Interface changes in a nanobody designed against the arabinose operon regulatory protein

Target, the arabinose operon regulatory protein from Eubacteriales (possibly a single domain): MGTSNEYEQIFKRIISELQRCQDNYEEMLVLLLRHLLISFHRELTREHILKNEYLDHEMDNAVTFFRENYNQNINIDDYAASRGMSVSWFIRNFKKYTGSTPMQFIVGIRINNAQMLLETTTYSINEISKIVGYDNQLYFSRLFHKWKGYSPREYRKLRNKF

Starting nanobody: QVQLQESGGGLVQAGGSLRLTCALSERLDNRWVLGWFRQPPGKEREFVASLILLVGYKHYTDSVKGRFTISRDNAENTLYLQMNSLKTEDTAVYYCAATSRGRGWTIEDYSYWGQGTQVTVSS

Modelled complex:
């Protein structure tokens, strides 16, 4: 009902104007109708904002969860279920919100963190792969090459060269 | 110079939980590695857990995996060790440690140490 008392008061005034027909009652009716339309528009706008806030909240929760747990074995189906969302709805809206599917987003975080480790630390390629969430170094190296254009070893050599 | 001070130790019954706290004298940037070690009675100091701040990676010795959790509160400049499902073999003096120069896998990697806090797990 939102502002039901406000609508009730406006309607009561409209009825009173129609019953009494005092001077300029037609102009007063126009003003009352405009007031009613503005109040209704505000209520509809409020509902739209609340729906958008829910979507944004759930997508922000997902982004935070993935950033905090990127190196773990994350099951997208299980995550969506834990939040009461269907998998397909979650994937579509996450992609709208971030530009990437959940899995692409997680891989992007892993590769970016691997890049930072390659640039700033002495960890081996095998250590880095495990740190960012891959048990298989060869798979990690191929994936890193796909995303960055160089193998992890090549990337580290190029960074040190300059 | 970074100074570290542990607290939260004590006596707890097997199966119980404790949370150790390590206060850091200054905020450390993300190049640092933070860790927890322990020294059981009559034994050498051994690795328990480490946290690589740059990427948020947590590493644990096998005997504590699934039971202990290392974490950091950046706002309070504090390192934690949550210890659940405690066993009598977890009895030890626990030390927090930090390094900006090592990989944080071994005791030799760490440059700065706290004084230790006693944890005693009774059966």
């Amino acid at each position: 009902m939102g502002t039901s008392n406000e609508y009730e008061q406006i309607f009561k005034r409209i009825i009173s104007e129609l019953q009494r027909c005092q001077d300029n009652y037609e102009e007063m009716l126009v003003l009352l109708l405009r007031h009613l339309l503005i109040s209704f528009h505000r209520e509809l706008t409020r509902e739209h904002i609340l729906k958008n806030e829910y979507l944004d909240h759930e997508m922000d929760n997902a982004v935070t969860f993935f950033r905090e747990n990127y190196n773990q074995n994350i099951n997208i189906d299980d995550y969506a279920a834990s939040r009461g969302m269907s998998v397909s709805w979650f994937i579509r809206n996450f992609k709208k919100y971030t530009g990437s599917t959940p899995m692409q987003f997680i891989v992007g975080i892993r590769i970016n963190n691997a890049q930072m480790l390659l640039e700033t630390t002495t960890y081996s390629i095998n250590e880095i792969s495990k740190i960012v969430g891959y048990d298989n170094q060869l798979y990690f190296s191929r994936l890193f090459h796909k995303w960055k254009g160089y193998s992890p070893r090549e990337y580290r050599k190029l960074r040190n060269k300059f | 110079q970074v100074q570290l001070q542990e607290s939260g130790g004590g006596l707890v019954q097997a199966g119980g939980s404790l949370r150790l706290t390590c206060a850091l004298s200054e905020r450390l940037d993300n190049r640092w590695v933070l860790g927890w070690f322990r020294q059981p009675p009559g034994k050498e100091r051994e690795f328990v857990a480490s946290l690589i701040l740059l990427v948020g990676y947590k590493h644990y010795t096998d005997s504590v995996k699934g039971r202990f959790t290392i974490s950091r509160d950046n706002a309070e400049n504090t390192l934690y060790l949550q210890m659940n499902s405690l066993k009598t073999e977890d009895t030890a003096v626990y030390y927090c440690a930090a390094t900006s120069r090592g990989r944080g896998w071994t005791i030799e990697d760490y440059s700065y140490w706290g004084q230790g806090t006693q944890v005693t797990v009774s059966s």

The site was a largely helical surface with adjoining loops. From the nanobody's CDR2, L54 lay against target M116 and L117, while V55 met target N113 and L117 and hydrogen-bonded through its backbone to target Y70. Binder I52 and W105 covered target Y123 and I131, and binder Y57 also touched I131. In CDR3, R103 formed a salt bridge, and W105 a hydrogen bond, with target E127. Numbering is sequential along each chain and follows no antibody scheme. Every structure and effect on binding described here was predicted by computation, not measured.

The first mutant changed G to L at position 56 and Y to W at position 57, and computed binding went down sharply. Binder G56 had made no lasting contact, and Y57 had rested on target I131. The mutant could not be placed reliably, perhaps because CDR2 lacked room for the added bulk.

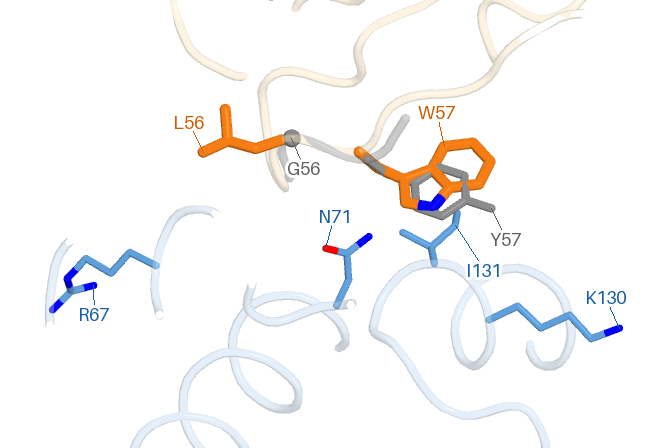
G to L at position 56 and Y to W at position 57, with old side chains gray, new ones orange and target R67, N71, K130 and I131 blue. Throughout, dashed lines are the polar contacts of just the one model drawn; the text goes by what most predictions agree on, which may be fewer bonds.

Changing S to T at position 100 and T to Y at position 106 sent computed binding far down. No dependable complex emerged. Neither original residue had steadily touched the target, so the contacts did not explain the loss.

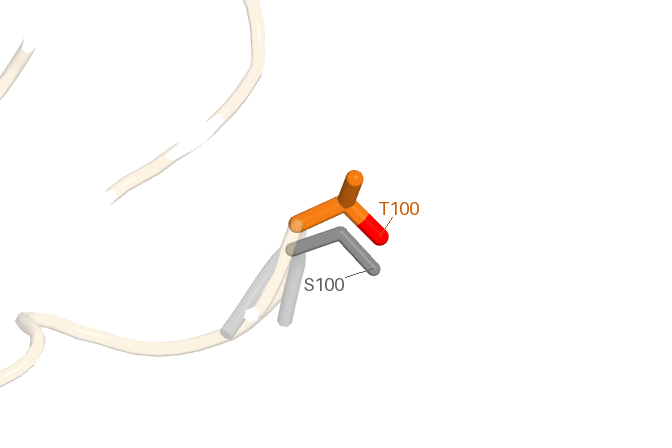
S to T at position 100, with no target residue near enough to draw.

The next mutant combined V to I at position 33, I to M at position 52, L to P at position 54 and R to Y at position 103. Computed binding went down steeply, and the docking became uncertain. Tyrosine could not replace the salt bridge to target E127, and proline may have distorted CDR2 beside target M116 and L117, but no change was tested alone.

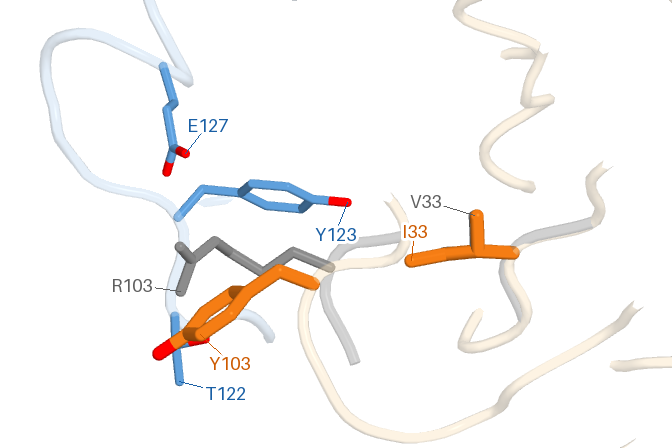
R to Y at position 103 and V to I at position 33, overlaid on the earlier pose near target T122, Y123 and E127.

With I to V at position 52, V to L at position 55, Y to P at position 57 and R to K at position 103, computed binding went far down. Each replaced residue had touched the target, and no credible arrangement remained. Lysine kept the positive charge but lacked arginine's flat guanidinium group, which may have suited target Y123 and E127.

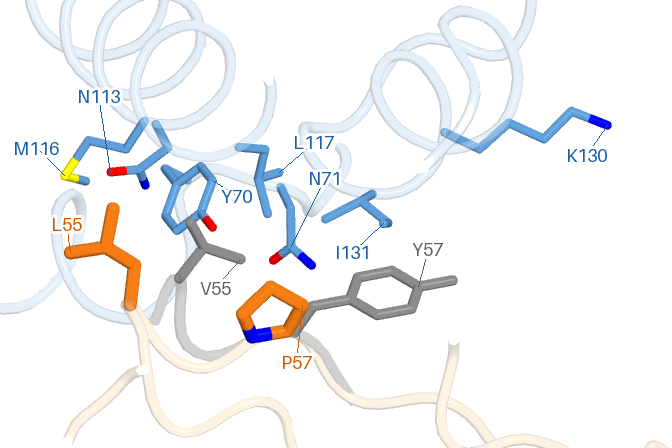
V to L at position 55 and Y to P at position 57, overlaid on the earlier pose near target Y70, N113, L117 and I131.

Changing I to W at position 52 and Y to I at position 57 drove computed binding down heavily. The mutant had no well-defined placement. Tryptophan may have been too large for the space that binder I52 had filled against target Y123 and I131.

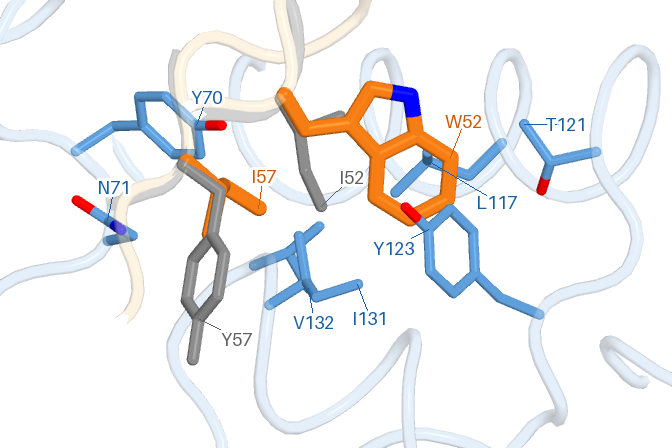
I to W at position 52 and Y to I at position 57, overlaid on the earlier pose near target N71, Y123 and I131.

After S to P at position 100 and R to S at position 103, computed binding went down markedly, leaving no trustworthy complex. A short, neutral serine could not reproduce arginine's salt bridge with target E127, and proline may also have constrained CDR3.

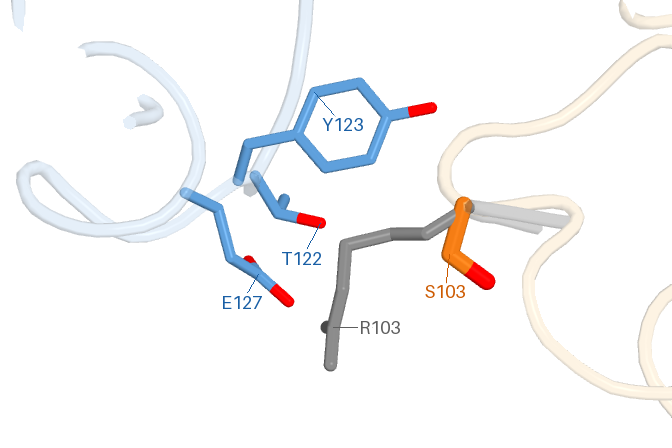
R to S at position 103, beside target T122, Y123 and E127.

A mutant with L to I at position 54 and W to R at position 105 took computed binding far down. Its position on the target was unresolved. Arginine put a charge where tryptophan had covered target Y123 and I131, a plausible cost, although altered branching beside target M116 and L117 may have contributed.

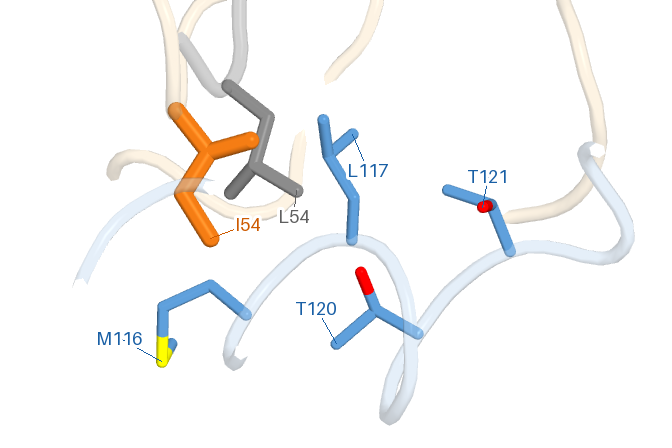
L to I at position 54, beside target M116, L117, T120 and T121.

With Y to V at position 57 and S to N at position 100, computed binding went up. The smaller valine kept the contact with target I131 and added one with target N71, whereas position 100 still had no steady partner. Binder R103 gained a hydrogen bond to the backbone of target T122, and binder I52 lost its packing against target Y123. This mutant replaced the starting design as the current lead.

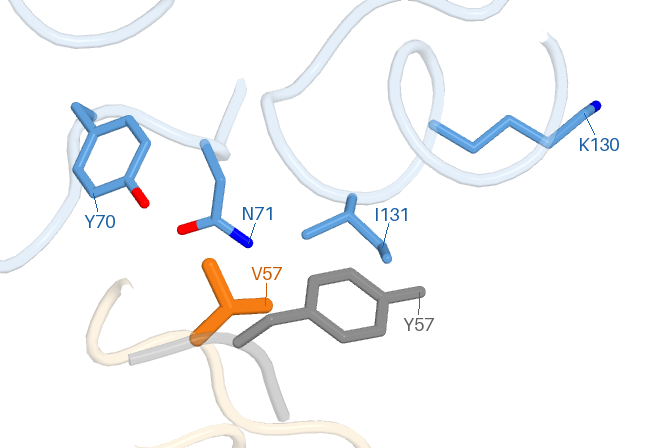
Y to V at position 57, beside target Y70, N71, K130 and I131.

The current lead then received L to M at position 54, V to T at position 55, H to F at position 59 and R to K at position 103. Computed binding went down sharply, with no reliable docking. Threonine brought a hydroxyl to a position that had lain against nonpolar target L117, and lysine may have been unable to bridge target T122 and E127 as arginine had.

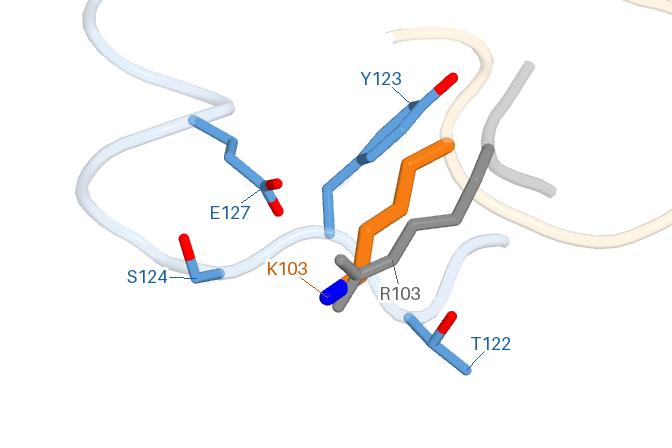
R to K at position 103, beside target T122, Y123, S124 and E127.

Changing V to Y at position 57 and T to A at position 99 brought computed binding far down. The restored tyrosine touched target I131 but not N71, binder I52 regained target Y123, and position 99 made no steady contact either way. Because binder N100 was still present, this suggested that valine had driven the earlier gain, though the change at 99 prevented a clean comparison.

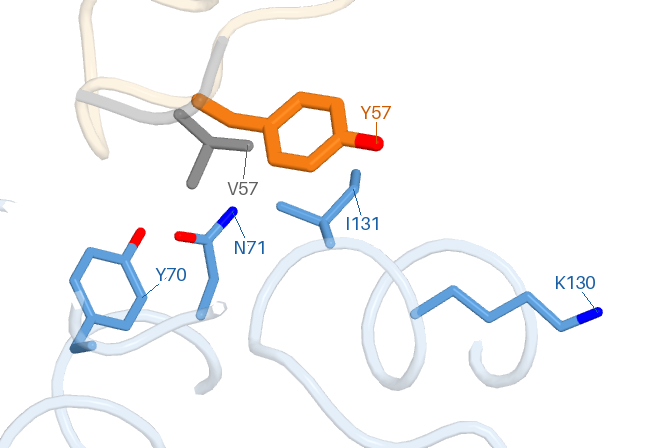
V to Y at position 57, beside target Y70, N71, K130 and I131.

After R to S at position 31 and V to A at position 57, computed binding went up sharply. Alanine kept the contact with target I131 and gave up that with N71, while position 31 remained without a steady partner. The backbone of binder K58 now hydrogen-bonded to target N71 and Q72, and binder H59 settled against target I131. The smaller residue at 57 may have let this strand approach more closely. Contacts were lost between binder L54 and target L117, binder R103 and target T122, and binder W105 and target Y123. Both changes entered the current lead.

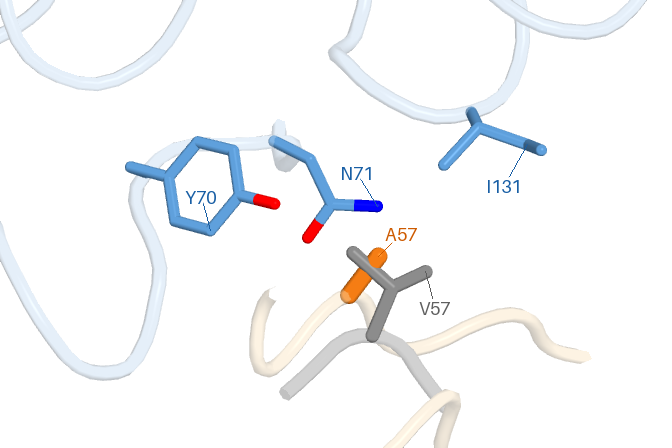
V to A at position 57, beside target Y70, N71 and I131.

A mutant carrying I to L at position 52 and K to H at position 58 sent computed binding down steeply and could not be positioned with confidence. Binder I52 had touched target I131, and the K58 side chain had hydrogen-bonded to the backbone of target E68. Histidine, shorter and mostly neutral, may have failed to reach that partner.

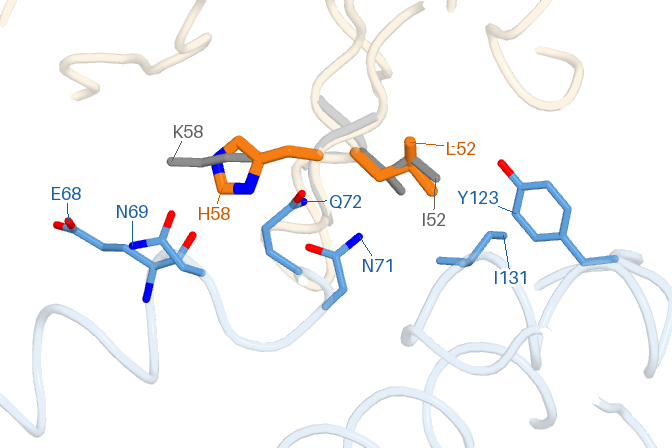
I to L at position 52 and K to H at position 58, overlaid on the earlier pose near target E68, N71, Q72, Y123 and I131.

With A to S at position 57 and G to P at position 102, computed binding went down. The nanobody adopted a different pose, in which serine only grazed target G99 and proline lay against target V63 and F105. Previously, alanine had met target I131 and the glycine backbone had hydrogen-bonded to target Y123. Proline, rigid and lacking an amide hydrogen, may have been incompatible with that arrangement.

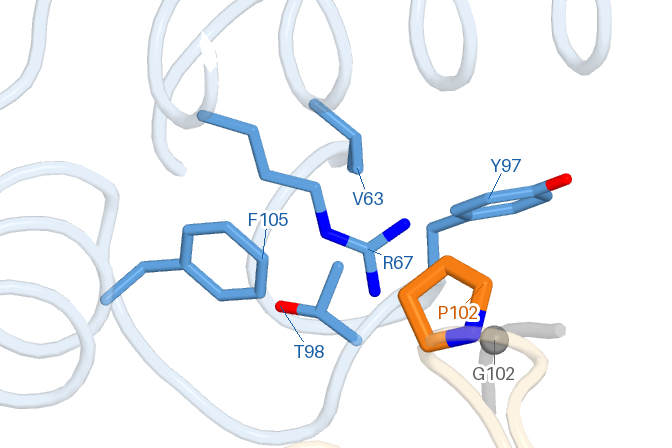
G to P at position 102, with the old binder overlaid on the new pose near target V63, R67 and F105.

Changing A to P at position 57 and R to Y at position 103 pushed computed binding far down and yielded no convincing complex. The charge that had paired with target E127 was gone, and proline may have disturbed the strand running past target N71 and Q72.

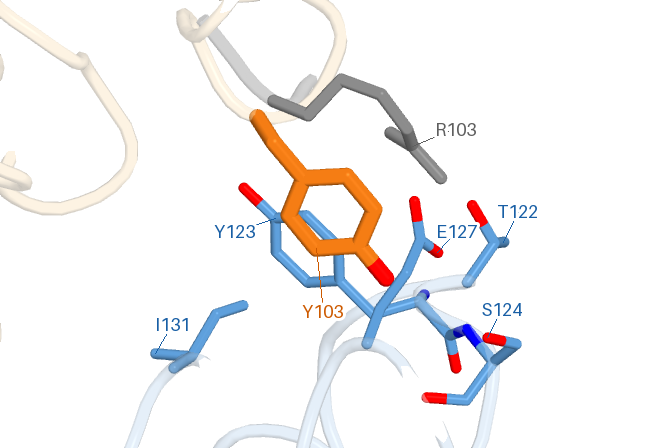
R to Y at position 103, overlaid on the earlier pose near target T122, Y123 and E127.

Following V to N at position 55 and W to S at position 105, computed binding went down heavily, and the placement was uncertain. Valine had rested on target N113 and L117, and tryptophan on target I131. The polar replacements probably covered this largely hydrophobic surface poorly.

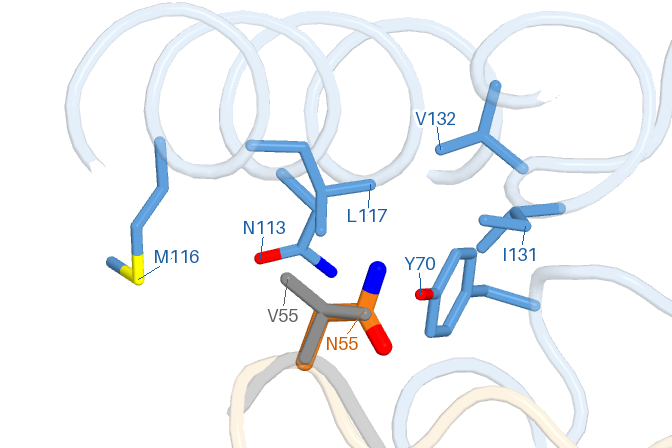
V to N at position 55, overlaid on the earlier pose near target Y70, N113, M116 and L117.

Another mutant combined I to L at position 52, H to L at position 59, T to V at position 99 and S to D at position 111. Computed binding went up. Binder L52 reached target Y123 as well as I131, and binder L59 offered I131 a fully nonpolar neighbour. Binder R103 recovered its bond to the target T122 backbone, and binder W105 its contact with target Y123, while positions 99 and 111 had no steady partners. No single change could be credited, but the tolerance of L52 pointed to histidine at 58 as the likelier cause of the earlier loss. All four changes passed into the current lead.

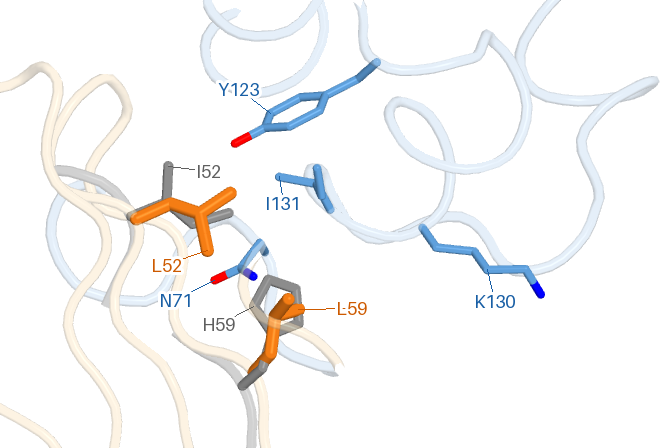
I to L at position 52 and H to L at position 59, beside target N71, Y123, K130 and I131.

With L to M at position 54 and V to F at position 55, computed binding went down greatly. Methionine lost leucine's contact with target M116 and merely brushed target L117 and T120. Phenylalanine retained valine's packing and the backbone bond to target Y70, but not the one to target N113, suggesting that the larger ring had shifted the loop.

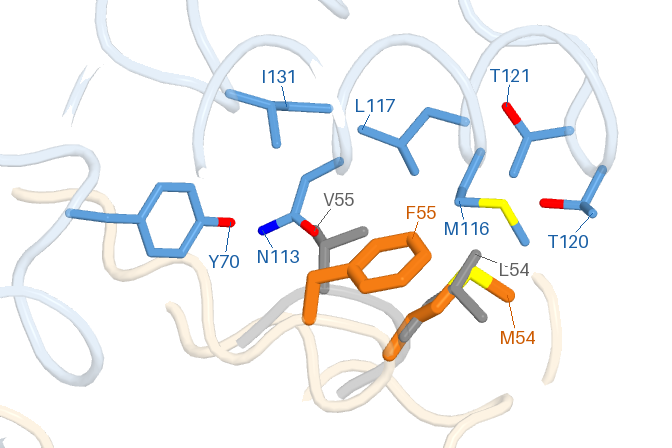
L to M at position 54 and V to F at position 55, beside target Y70, N113, M116, L117 and T120.

Changing G to L at position 102 and R to V at position 103 took computed binding far down. Leucine added a contact with target T121, and both new residues hydrogen-bonded through their backbones to target Y123. This apparently could not offset the loss of arginine's packing, its salt bridge with target E127 and its bond to target T122.

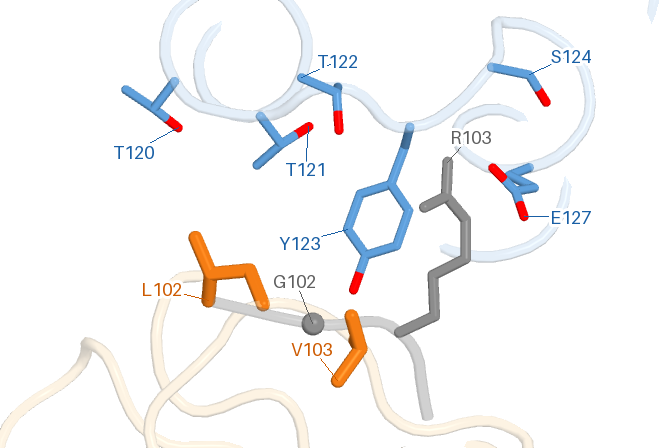
G to L at position 102 and R to V at position 103, beside target T121, T122, Y123 and E127.

The best design overall carried S31, L52, A57, L59, V99, N100 and D111. Its computed binding was far above that of the starting nanobody, and its interface was predicted with confidence.

Final nanobody: QVQLQESGGGLVQAGGSLRLTCALSERLDNSWVLGWFRQPPGKEREFVASLLLLVGAKLYTDSVKGRFTISRDNAENTLYLQMNSLKTEDTAVYYCAAVNRGRGWTIEDYDYWGQGTQVTVSS

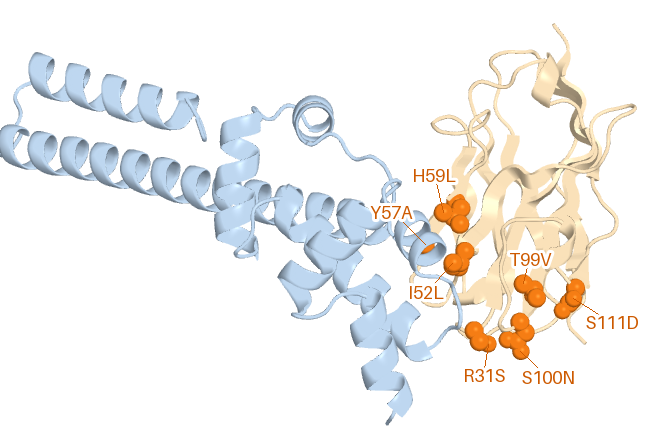
The final complex, with the target pale blue, the binder pale orange and side chains that differ from the start as orange spheres.

The predictions favored a binder that covered the target's nonpolar surface with moderately sized aliphatic side chains: L54 and V55 at target M116 and L117, L52 at target Y123 and I131, and L59 at target I131. They favored a small residue at binder position 57, probably because it let the K58 backbone pair with target N71 and Q72 while the lysine side chain reached target E68. In CDR3 they favored glycine at 102 beside target Y123, arginine at 103 for the salt bridge with target E127, and tryptophan at 105 across target Y123, E127 and I131. Computed binding went far down in every mutant that replaced R103, even with lysine. Although changes were always tested in combination, the predictions also argued against aromatic bulk at binder positions 52, 55 and 57, polar or charged replacements at 55 and 105, and proline in the contacting loops.